The target was a bacterial DUF1330 domain-containing protein: MAAYIIFDVEVTKPEMADDYLKLANESLTPFQSKTIVHGGVVEVLEGDWEPERVVVVEFESMEQARQWYMSPAYTKAKDILRRAASCNVILIEGV

The starting binder was a nanobody (VHH): QVQLVESGGGLVQAGGSLRLSCTASGTTFGISIMAWYRQAPGKERELVAAITTGGSTDYADSVKGRFTISRDNTKNTVSLQMDSLKPEDTAVYYCNAVLENPMFGTTADFWGQGTQVTVSS

This is the structural model for those sequences.
């Protein structure tokens, strides 16, 4: 069953963008993944959640998604993202 | 690592044709634009042609009607068909890919090593 990592991102240090991109791309190379939401326009229809930027990455399985997120390679990119943005991140199983 | 590998350059007589190809690898985010630039000795690098994911194209005036850019989104390959070549088309041709950074809402440019095109009179 496919799995999705959903990032709710508010960038605070945009100058760190290129450093994140290079490390994140490198970390994803061994995995079968696809970014299916690329930070497109968010329209809040109901409720108090008002995300500015949402990124959704699809993986083949929950285990593949977890392995990527916890990998040493992504951890380097994650450290950059934590310094450059406020993030909420979830992993969810699809169909 | 993001890598762009060009091929198809060489020596050709004026009026001849060449087809350049470039494949991007090591990318997992989207590539919004693929393009060809060229640089002749003593000149600045200039855009030759660009193509978006959706197939929209842009050409330098000096190559309109003679060059055709095309793209295979599944292979991340861009090609440049160059017809009716002139000596002034002699240059190193560079492949360019504009990668999306969805987390930051930005893009970044990546470049190939370049391939020489020489058009003799």
């Amino acid at each position: 069953m496919a799995a999705y990592i959903i990032f709710d991102v508010e960038v605070t240090k945009p100058e760190m963008a290129d450093d994140y991109l290079k490390l994140a791309n490198e970390s994803l190379t061994p995995f079968q993944s696809k970014t299916i939401v690329h930070g497109g326009v968010v329209e809040v229809l109901e409720g108090d959640w008002e995300p500015e930027r949402v990124v959704v990455v699809e993986f083949e399985s929950m285990e593949q998604a977890r392995q990527w997120y916890m990998s040493p390679a992504y951890t380097k990119a994650k450290d950059i993202l934590r310094r450059a943005a406020s993030c909420n991140v979830i992993l969810i199983e699809g169909v | 690592q993001v890598q762009l590998v060009e091929s198809g350059g060489g020596l050709v007589q004026a009026g001849g044709s060449l087809r350049l190809s470039c494949t991007a690898s090591g990318t997992t985010f989207g590539i919004s634009i693929m393009a060809w630039y060229r640089q002749a000795p003593g000149k600045e690098r200039e855009l030759v042609a660009a193509i978006t994911t959706g197939g929209s194209t842009d050409y330098a005036d000096s190559v309109k009607g003679r060059f055709t850019i095309s793209r295979d989104n599944t292979k991340n390959t861009v090609s440049l068909q160059m017809d009716s070549l002139k000596p002034e088309d002699t240059a190193v041709y560079y492949c360019n890919a504009v990668l999306e950074n969805p987390m930051f809402g930005t893009t970044a440019d990546f470049w190939g090593q370049g391939t020489q095109v020489t058009v003799s009179s």

Residues were numbered sequentially along each chain, without an antibody numbering scheme. The site on the target combined helical residues, including Ala17, Tyr20, Leu21, Asn25, Leu28 and Leu81, with strand residues such as Phe7, Val11, His38, Arg53 and Val55. The binder reached it through Thr28 and Phe29 in CDR1 and the stretch from Glu100 to Phe104 in CDR3. All structures and outcomes reflected how a structure prediction model saw the interface, and none came from a laboratory measurement. Each variant was built on and compared with the template, the best design up to that point, which was initially the starting nanobody.

The first variant carried p.Phe104Gln in CDR3, where the phenyl ring had lain among target residues Val11, Pro14, Met16, Ala17, Tyr20, Leu81 and Ala84. It ranked far worse and was discarded. No reliable binding pose emerged, probably because a polar amide was a poor substitute for a ring in this largely nonpolar pocket.

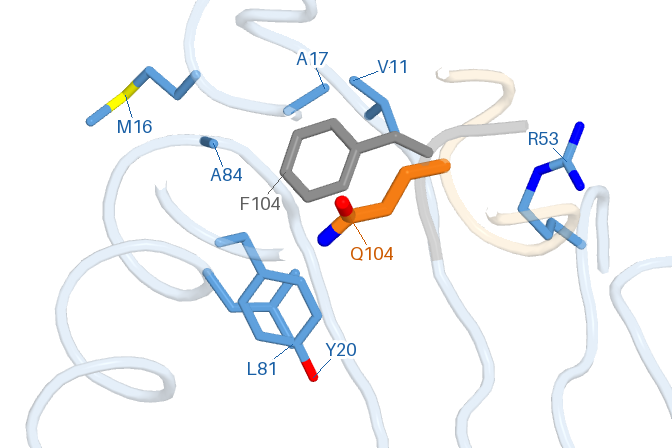
The p.Phe104Gln variant overlaid on the template pose near target Val11, Tyr20 and Leu81, with the old side chain gray, the new one orange and target residues blue. Here and below, any dashes link polar atoms that lie close in one sampled model; the text counts only contacts that most of the models share.

The next variant combined p.Phe29Ser with p.Asn101Leu. In CDR1, Phe29 had rested on target Leu21, Ala24 and Leu28, while Asn101 in CDR3 had touched Leu21 and hydrogen-bonded to the backbone of Ala17. The pair was predicted to destabilize the complex severely and was dropped. The model could not place the binder with confidence. Loss of the ring, the hydrogen bond or both could have been responsible.

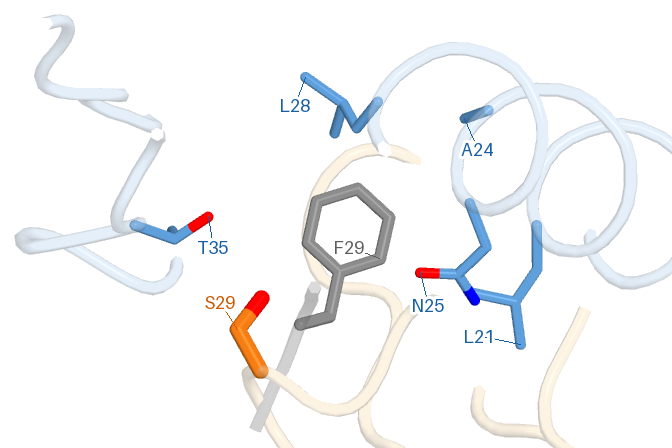
The p.Phe29Ser mutation overlaid on the template pose beside target Leu21, Ala24 and Leu28.

With p.Phe104Leu, a branched aliphatic side chain replaced the ring that had sat between target Val11, Tyr20 and Leu81. Binding was predicted to weaken sharply, so Phe104 stayed. The pose was uncertain even though leucine is nonpolar, suggesting that the pocket also required the size or flat shape of the ring.

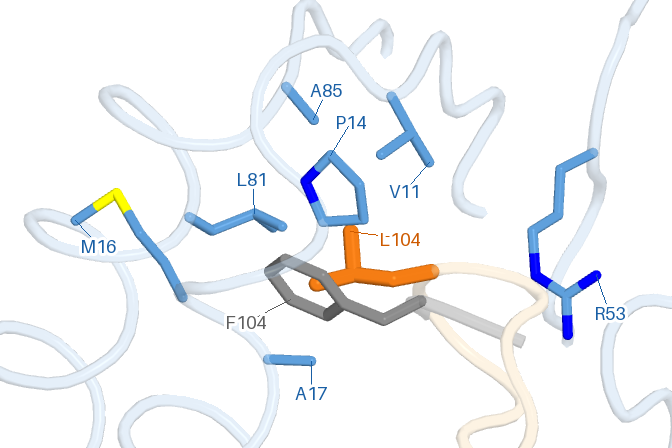
The p.Phe104Leu mutation with target Val11, Met16, Ala17 and Leu81.

Another variant paired p.Asn101Leu with p.Thr106Lys, both in CDR3. Asn101 had bonded to the target's Ala17 backbone, and Thr106 had only grazed the same residue. This combination ranked much worse and was not kept. It gave no dependable pose. Leucine could not have supplied the side-chain hydrogen bond, but the long, charged lysine may also have interfered.

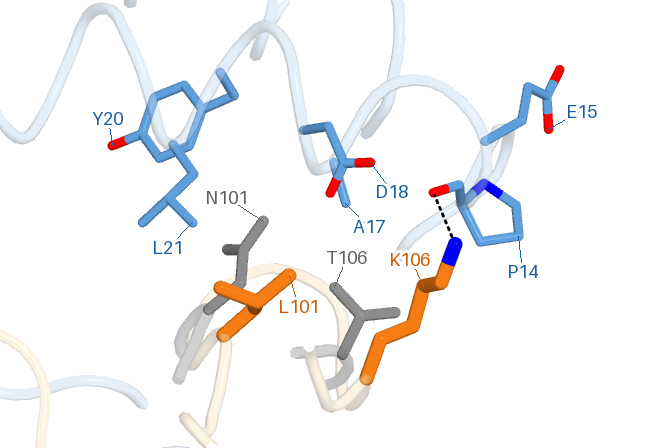
The p.Asn101Leu and p.Thr106Lys mutations near target Pro14, Ala17, Asp18 and Leu21.

The single mutation p.Asn101Val removed the amide that had reached the target's Ala17 backbone and lain against Leu21. It was predicted to weaken binding, and the template was unchanged. Val101 still touched Leu21 but made no hydrogen bond. Elsewhere, the binder's Gly26 backbone bonded to target Asn25, Leu99 met Leu21 and Met103 met Val9. These gains apparently did not make up for the lost polar anchor.

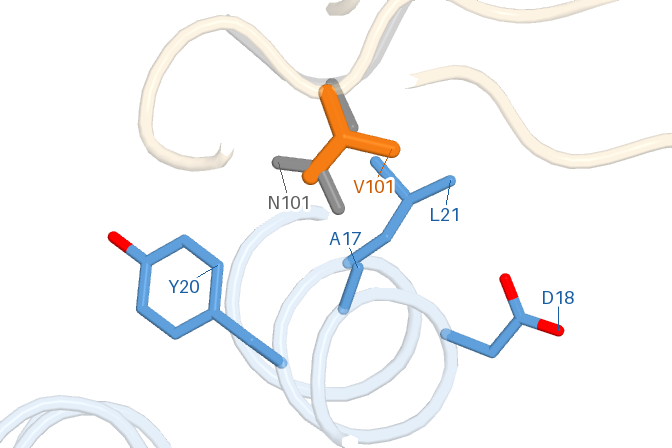
The p.Asn101Val mutation beside target Ala17, Asp18, Tyr20 and Leu21.

Isoleucine was introduced by p.Phe104Ile, in place of the ring enclosed by target Val11, Met16, Tyr20 and their neighbors. The model predicted a large destabilization of the complex, and the variant was set aside. Its position on the target was unresolved. Like leucine, isoleucine probably filled too little of the pocket.

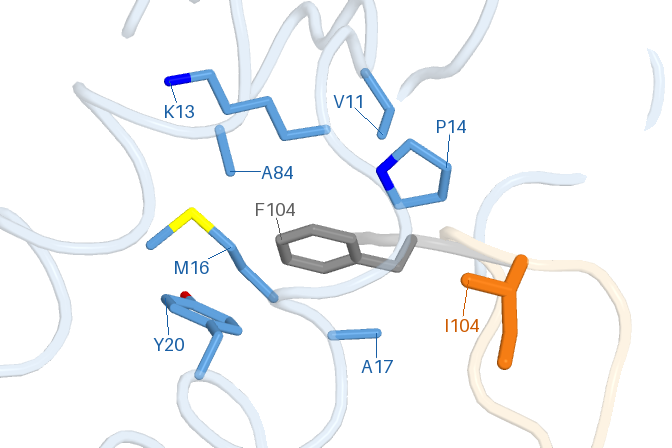
The p.Phe104Ile variant superimposed on the template pose among target Val11, Pro14, Met16 and Tyr20.

The mutation p.Thr106Ile altered a CDR3 residue that had made only marginal contact with target Ala17. The variant ranked far below the template and was rejected. No credible pose was found, a result that so light a contact did not explain. The threonine may have helped to shape the loop.

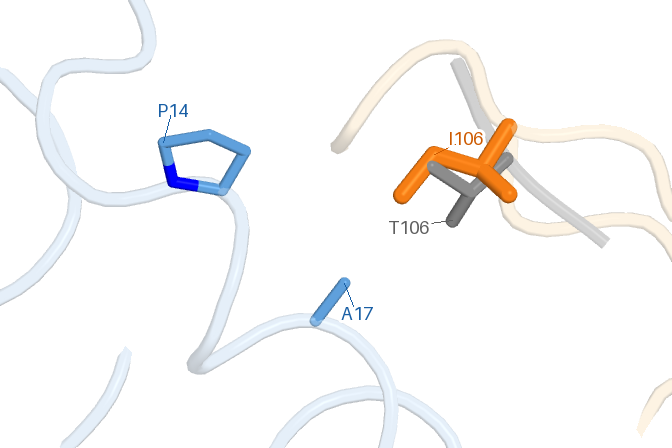
The p.Thr106Ile mutation near target Pro14 and Ala17.

Adjacent CDR3 residues were changed together by p.Glu100Lys and p.Asn101Tyr. Glu100 had hydrogen-bonded to target His38, and Asn101 to the backbone of Ala17. Predicted binding weakened greatly, and neither mutation was carried forward. The binder had no well-defined placement. The effect of reversing a charge could not be separated from that of putting a bulky ring where a small amide had been.

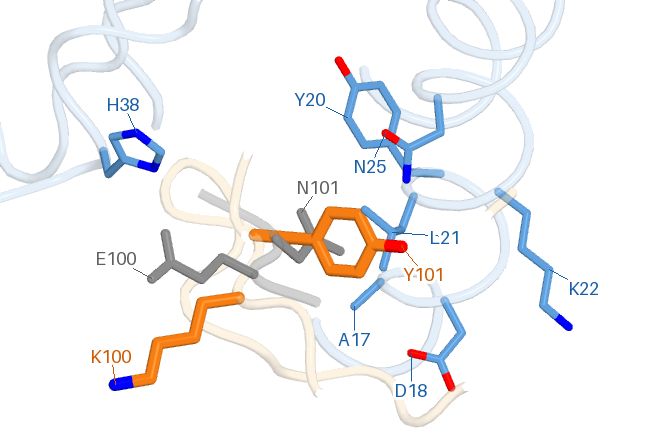
The p.Glu100Lys and p.Asn101Tyr mutations overlaid on the template pose near target Ala17, Leu21 and His38.

In p.Phe104Val, a short branched side chain took the place of the ring that had spanned the pocket from target Pro14 to Leu81. This variant ranked far worse, and the template stood. The model again settled on no trustworthy pose, consistent with valine leaving much of the pocket empty.

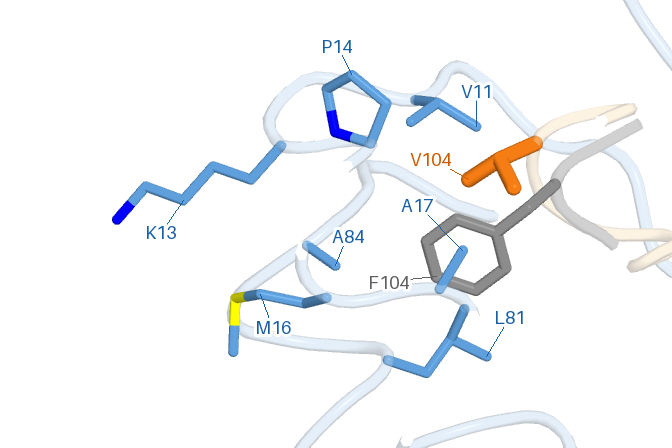
The p.Phe104Val mutation with target Val11, Pro14, Met16 and Leu81.

In CDR1, p.Thr28Ser removed a methyl group from a residue that had touched target Leu28 and bonded to Asn25 through both backbone and side chain. The ranking was essentially unchanged, and the template kept threonine. Ser28 preserved the backbone bond and the Leu28 contact but lost the side-chain bond, while the binder's Phe29 gained a backbone bond to Asn25. One hydrogen bond may have compensated for the other.

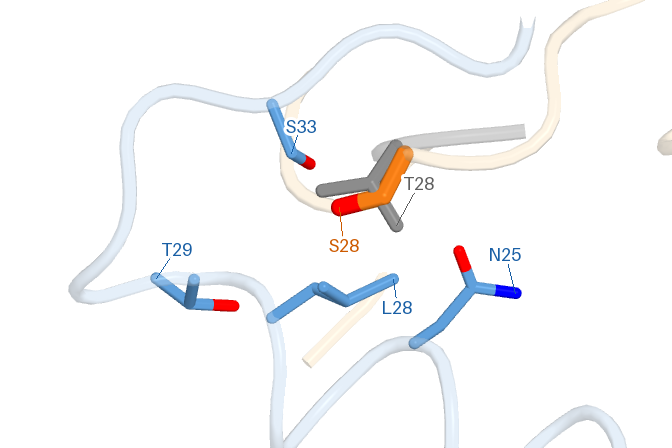
The p.Thr28Ser mutation beside target Asn25, Leu28 and Thr29.

The mutation p.Met103Gly deleted the CDR3 side chain that had nestled against target Phe7, Tyr20 and Val55. It was predicted to destabilize the complex greatly and was abandoned. No convincing pose remained. Glycine presumably left this hydrophobic patch uncovered and may also have made the loop more flexible.

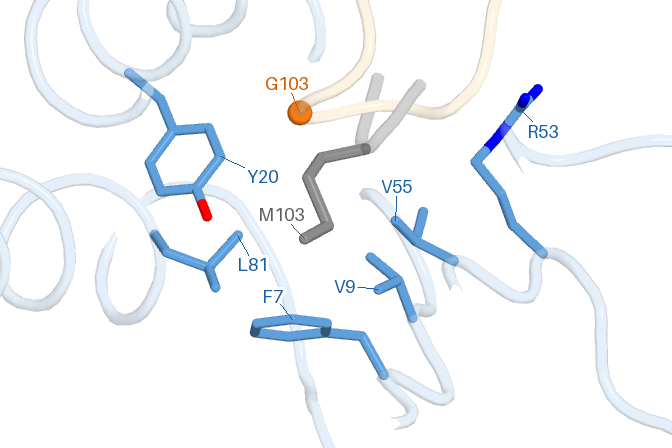
The p.Met103Gly mutation near target Phe7, Tyr20 and Val55.

Pro102 in CDR3, replaced in p.Pro102Ala, had lain against target His38 and Val55 while its backbone hydrogen-bonded to Arg53. The variant ranked worse and was not adopted. Ala102 kept these interactions, but the binder's Phe29 lost contact with target Leu21 and Ala24. New contacts linked binder Thr27 to Glu26, the Phe29 backbone to Asn25, and Met103 to Val9. Proline's rigid ring may therefore have held the binder in a position that also seated CDR1.

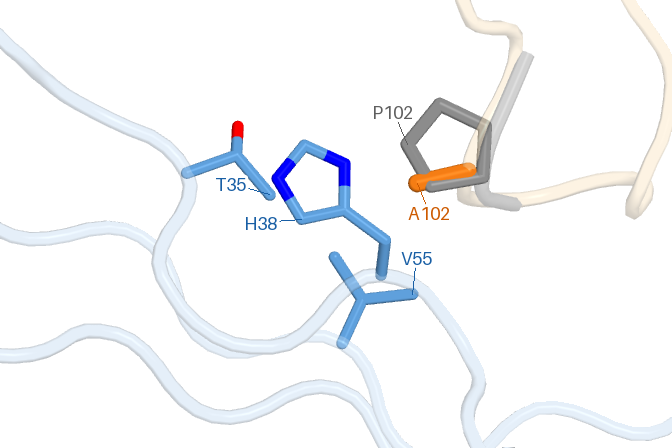
The p.Pro102Ala mutation with target Thr35, His38 and Val55.

At the same position, p.Pro102Tyr put a large aromatic side chain where proline had met target His38 and Val55. A severe weakening of binding was predicted, and proline was retained. The pose could not be established. Tyrosine lacked the backbone constraint of proline and was probably too large for the space against the strands.

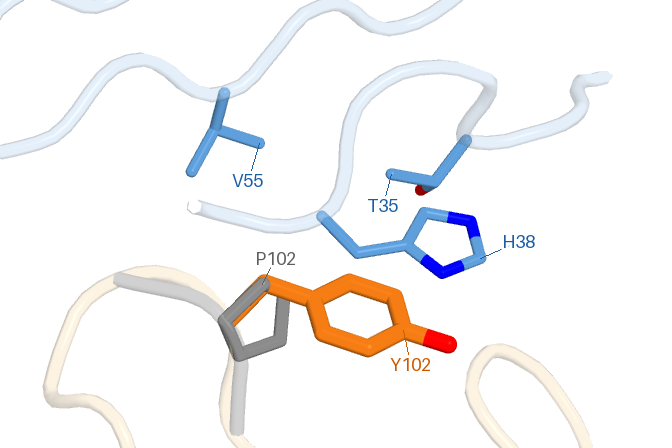
The p.Pro102Tyr mutation next to target Thr35, His38 and Val55.

The mutation p.Phe104Asp placed a carboxylate where the ring had contacted target Val11, Met16, Tyr20 and Leu81. It ranked much worse and was discarded. The prediction yielded no reliable arrangement of the two proteins. Besides being small, aspartate would have had to shed water to bury its charge among nonpolar side chains.

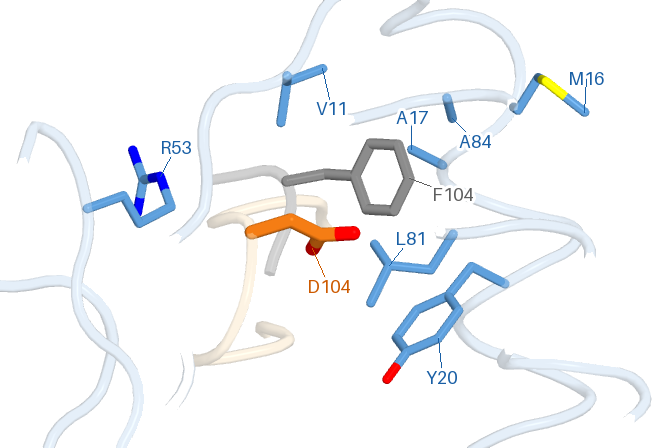
The p.Phe104Asp variant laid over the template pose near target Val11, Tyr20, Arg53 and Leu81.

With p.Pro102Asn, a polar amide replaced the ring that had rested on target His38 and Val55. The complex was predicted to be strongly destabilized, leaving the template as it was. No pose was well supported. Asparagine probably both loosened the loop and matched the Val55 surface less well than the small, nonpolar alanine had.

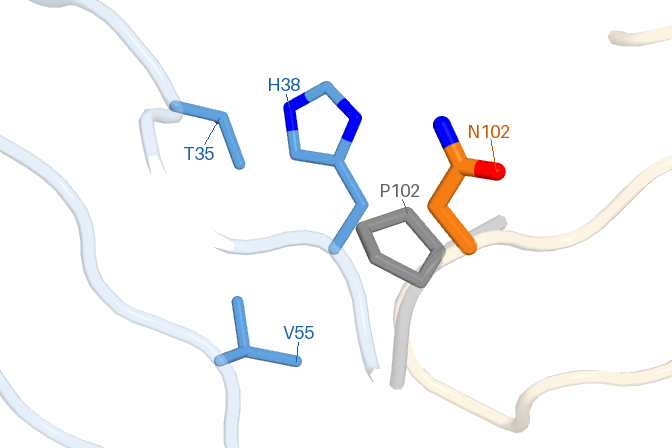
The p.Pro102Asn mutation facing target Thr35, His38 and Val55.

A further variant combined p.Gly30Leu in CDR1 with p.Met103Phe in CDR3. Gly30 had scarcely reached target His38, whereas Met103 had contacted Phe7, Tyr20 and Val55. The pair was predicted to strengthen binding, and this variant became the template. Leu30 now lay against His38, and Phe103 kept the methionine's partners. The binder's Gly26 backbone and Thr27 gained hydrogen bonds to target Asn25, and Leu99 reached Leu21, while Glu100 lost its bond to His38. Added packing on His38 and an aromatic ring beside Phe7 and Tyr20 were both plausible causes, but neither mutation was tested alone.

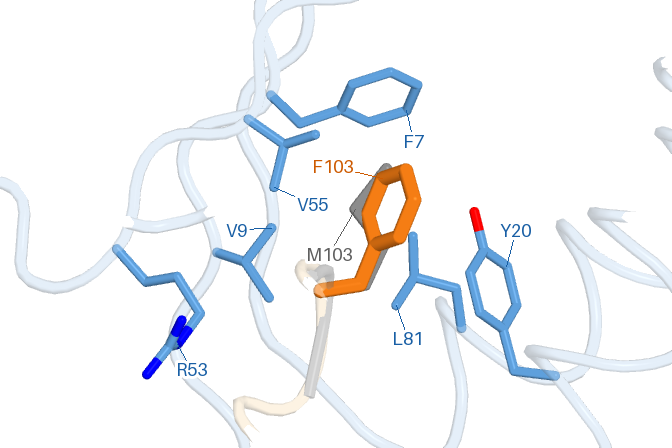
The p.Met103Phe mutation among target Phe7, Val9, Tyr20 and Val55.

On the new template, p.Phe29Gln replaced the CDR1 ring that had covered target Leu21, Ala24, Asn25 and Leu28. The variant ranked far worse and was dropped. It had no dependable pose. This single mutation suggested that the mostly nonpolar helix face needed a hydrophobic partner, in keeping with the earlier pair that included p.Phe29Ser.

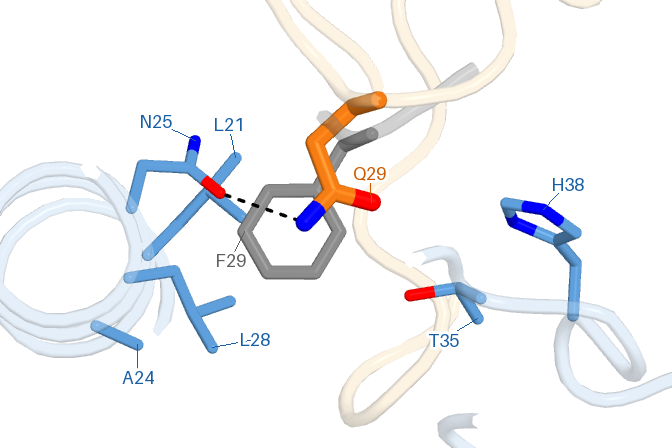
The p.Phe29Gln mutation beside target Leu21, Ala24, Asn25 and Leu28.

The CDR1 mutation p.Thr27Ile removed the hydroxyl of a residue that had hydrogen-bonded to target Asn25. It was predicted to stabilize the complex and was carried into the template. Ile27 itself only brushed Asn25, but the neighboring Thr28 gained hydrogen bonds to both the backbone and side chain of Asn25, along with packing on target Leu28. The benefit thus seemed indirect, perhaps arising from a better-seated loop.

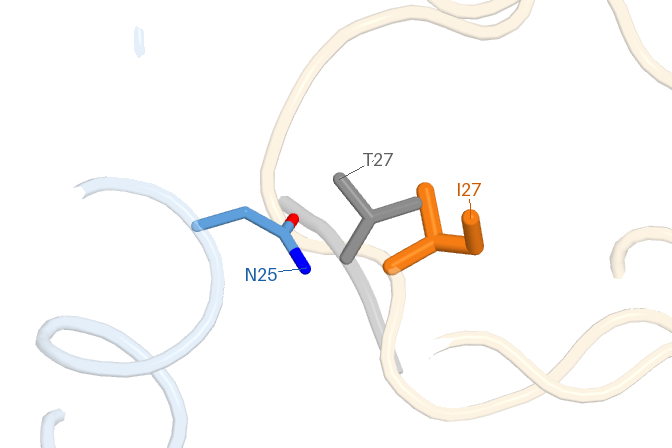
The p.Thr27Ile mutation next to target Asn25.

The same substitution was made one residue along, as p.Thr28Ile. In the template, Thr28 had been hydrogen-bonded to target Asn25 and in contact with Leu28 and Thr29. Binding was predicted to weaken drastically, and threonine was kept. The model found no secure placement for the binder. Since serine had been tolerated on the earlier template, the added bulk of isoleucine, its lack of a hydroxyl or both were likely responsible.

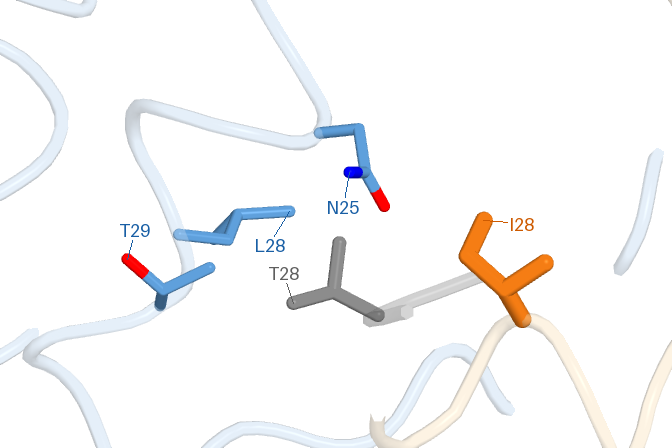
The p.Thr28Ile variant superimposed on the template pose near target Asn25, Leu28 and Thr29.

The best design overall carried p.Thr27Ile, p.Gly30Leu and p.Met103Phe. It ranked better than the starting nanobody, and its interface was predicted with moderate confidence.

Its sequence was: QVQLVESGGGLVQAGGSLRLSCTASGITFLISIMAWYRQAPGKERELVAAITTGGSTDYADSVKGRFTISRDNTKNTVSLQMDSLKPEDTAVYYCNAVLENPFFGTTADFWGQGTQVTVSS

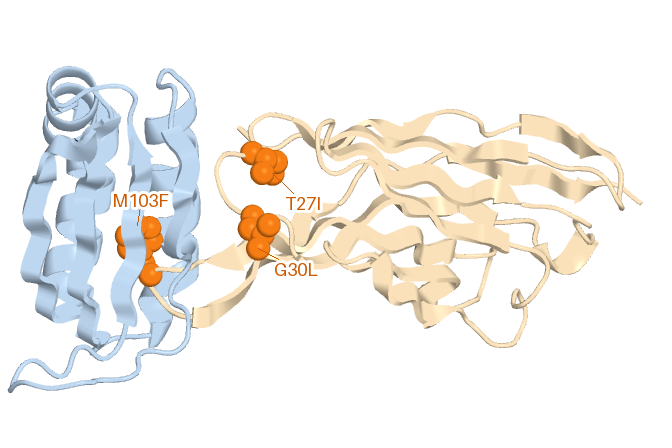
The whole final complex, with the target pale blue, the binder pale orange and the side chains that differ from the start shown as orange spheres.

Taken together, the predictions favored a binder with a hydrophobic CDR3 tip. Position 104 needed phenylalanine in the target pocket around Val11, Met16, Tyr20 and Leu81, where every aliphatic, polar or charged replacement tested ranked far worse. Position 103 called for a large nonpolar side chain against Phe7, Tyr20 and Val55. Proline was preferred at 102, against His38 and Val55, and asparagine at 101, where it could bond to the Ala17 backbone. Thr106 was best left alone despite its light contact.

In CDR1, the predictions favored phenylalanine at 29 on the target's Leu21, Ala24 and Leu28 helix face, a small hydroxyl-bearing residue at 28 beside Asn25, and isoleucine over threonine at 27. Leucine at 30, against His38, was favored in combination with Phe103. The changes to avoid were shrinking or adding polarity to the hydrophobic anchors at 29, 103 and 104, replacing Pro102, and putting nonpolar side chains in place of Thr28, Asn101 or Thr106.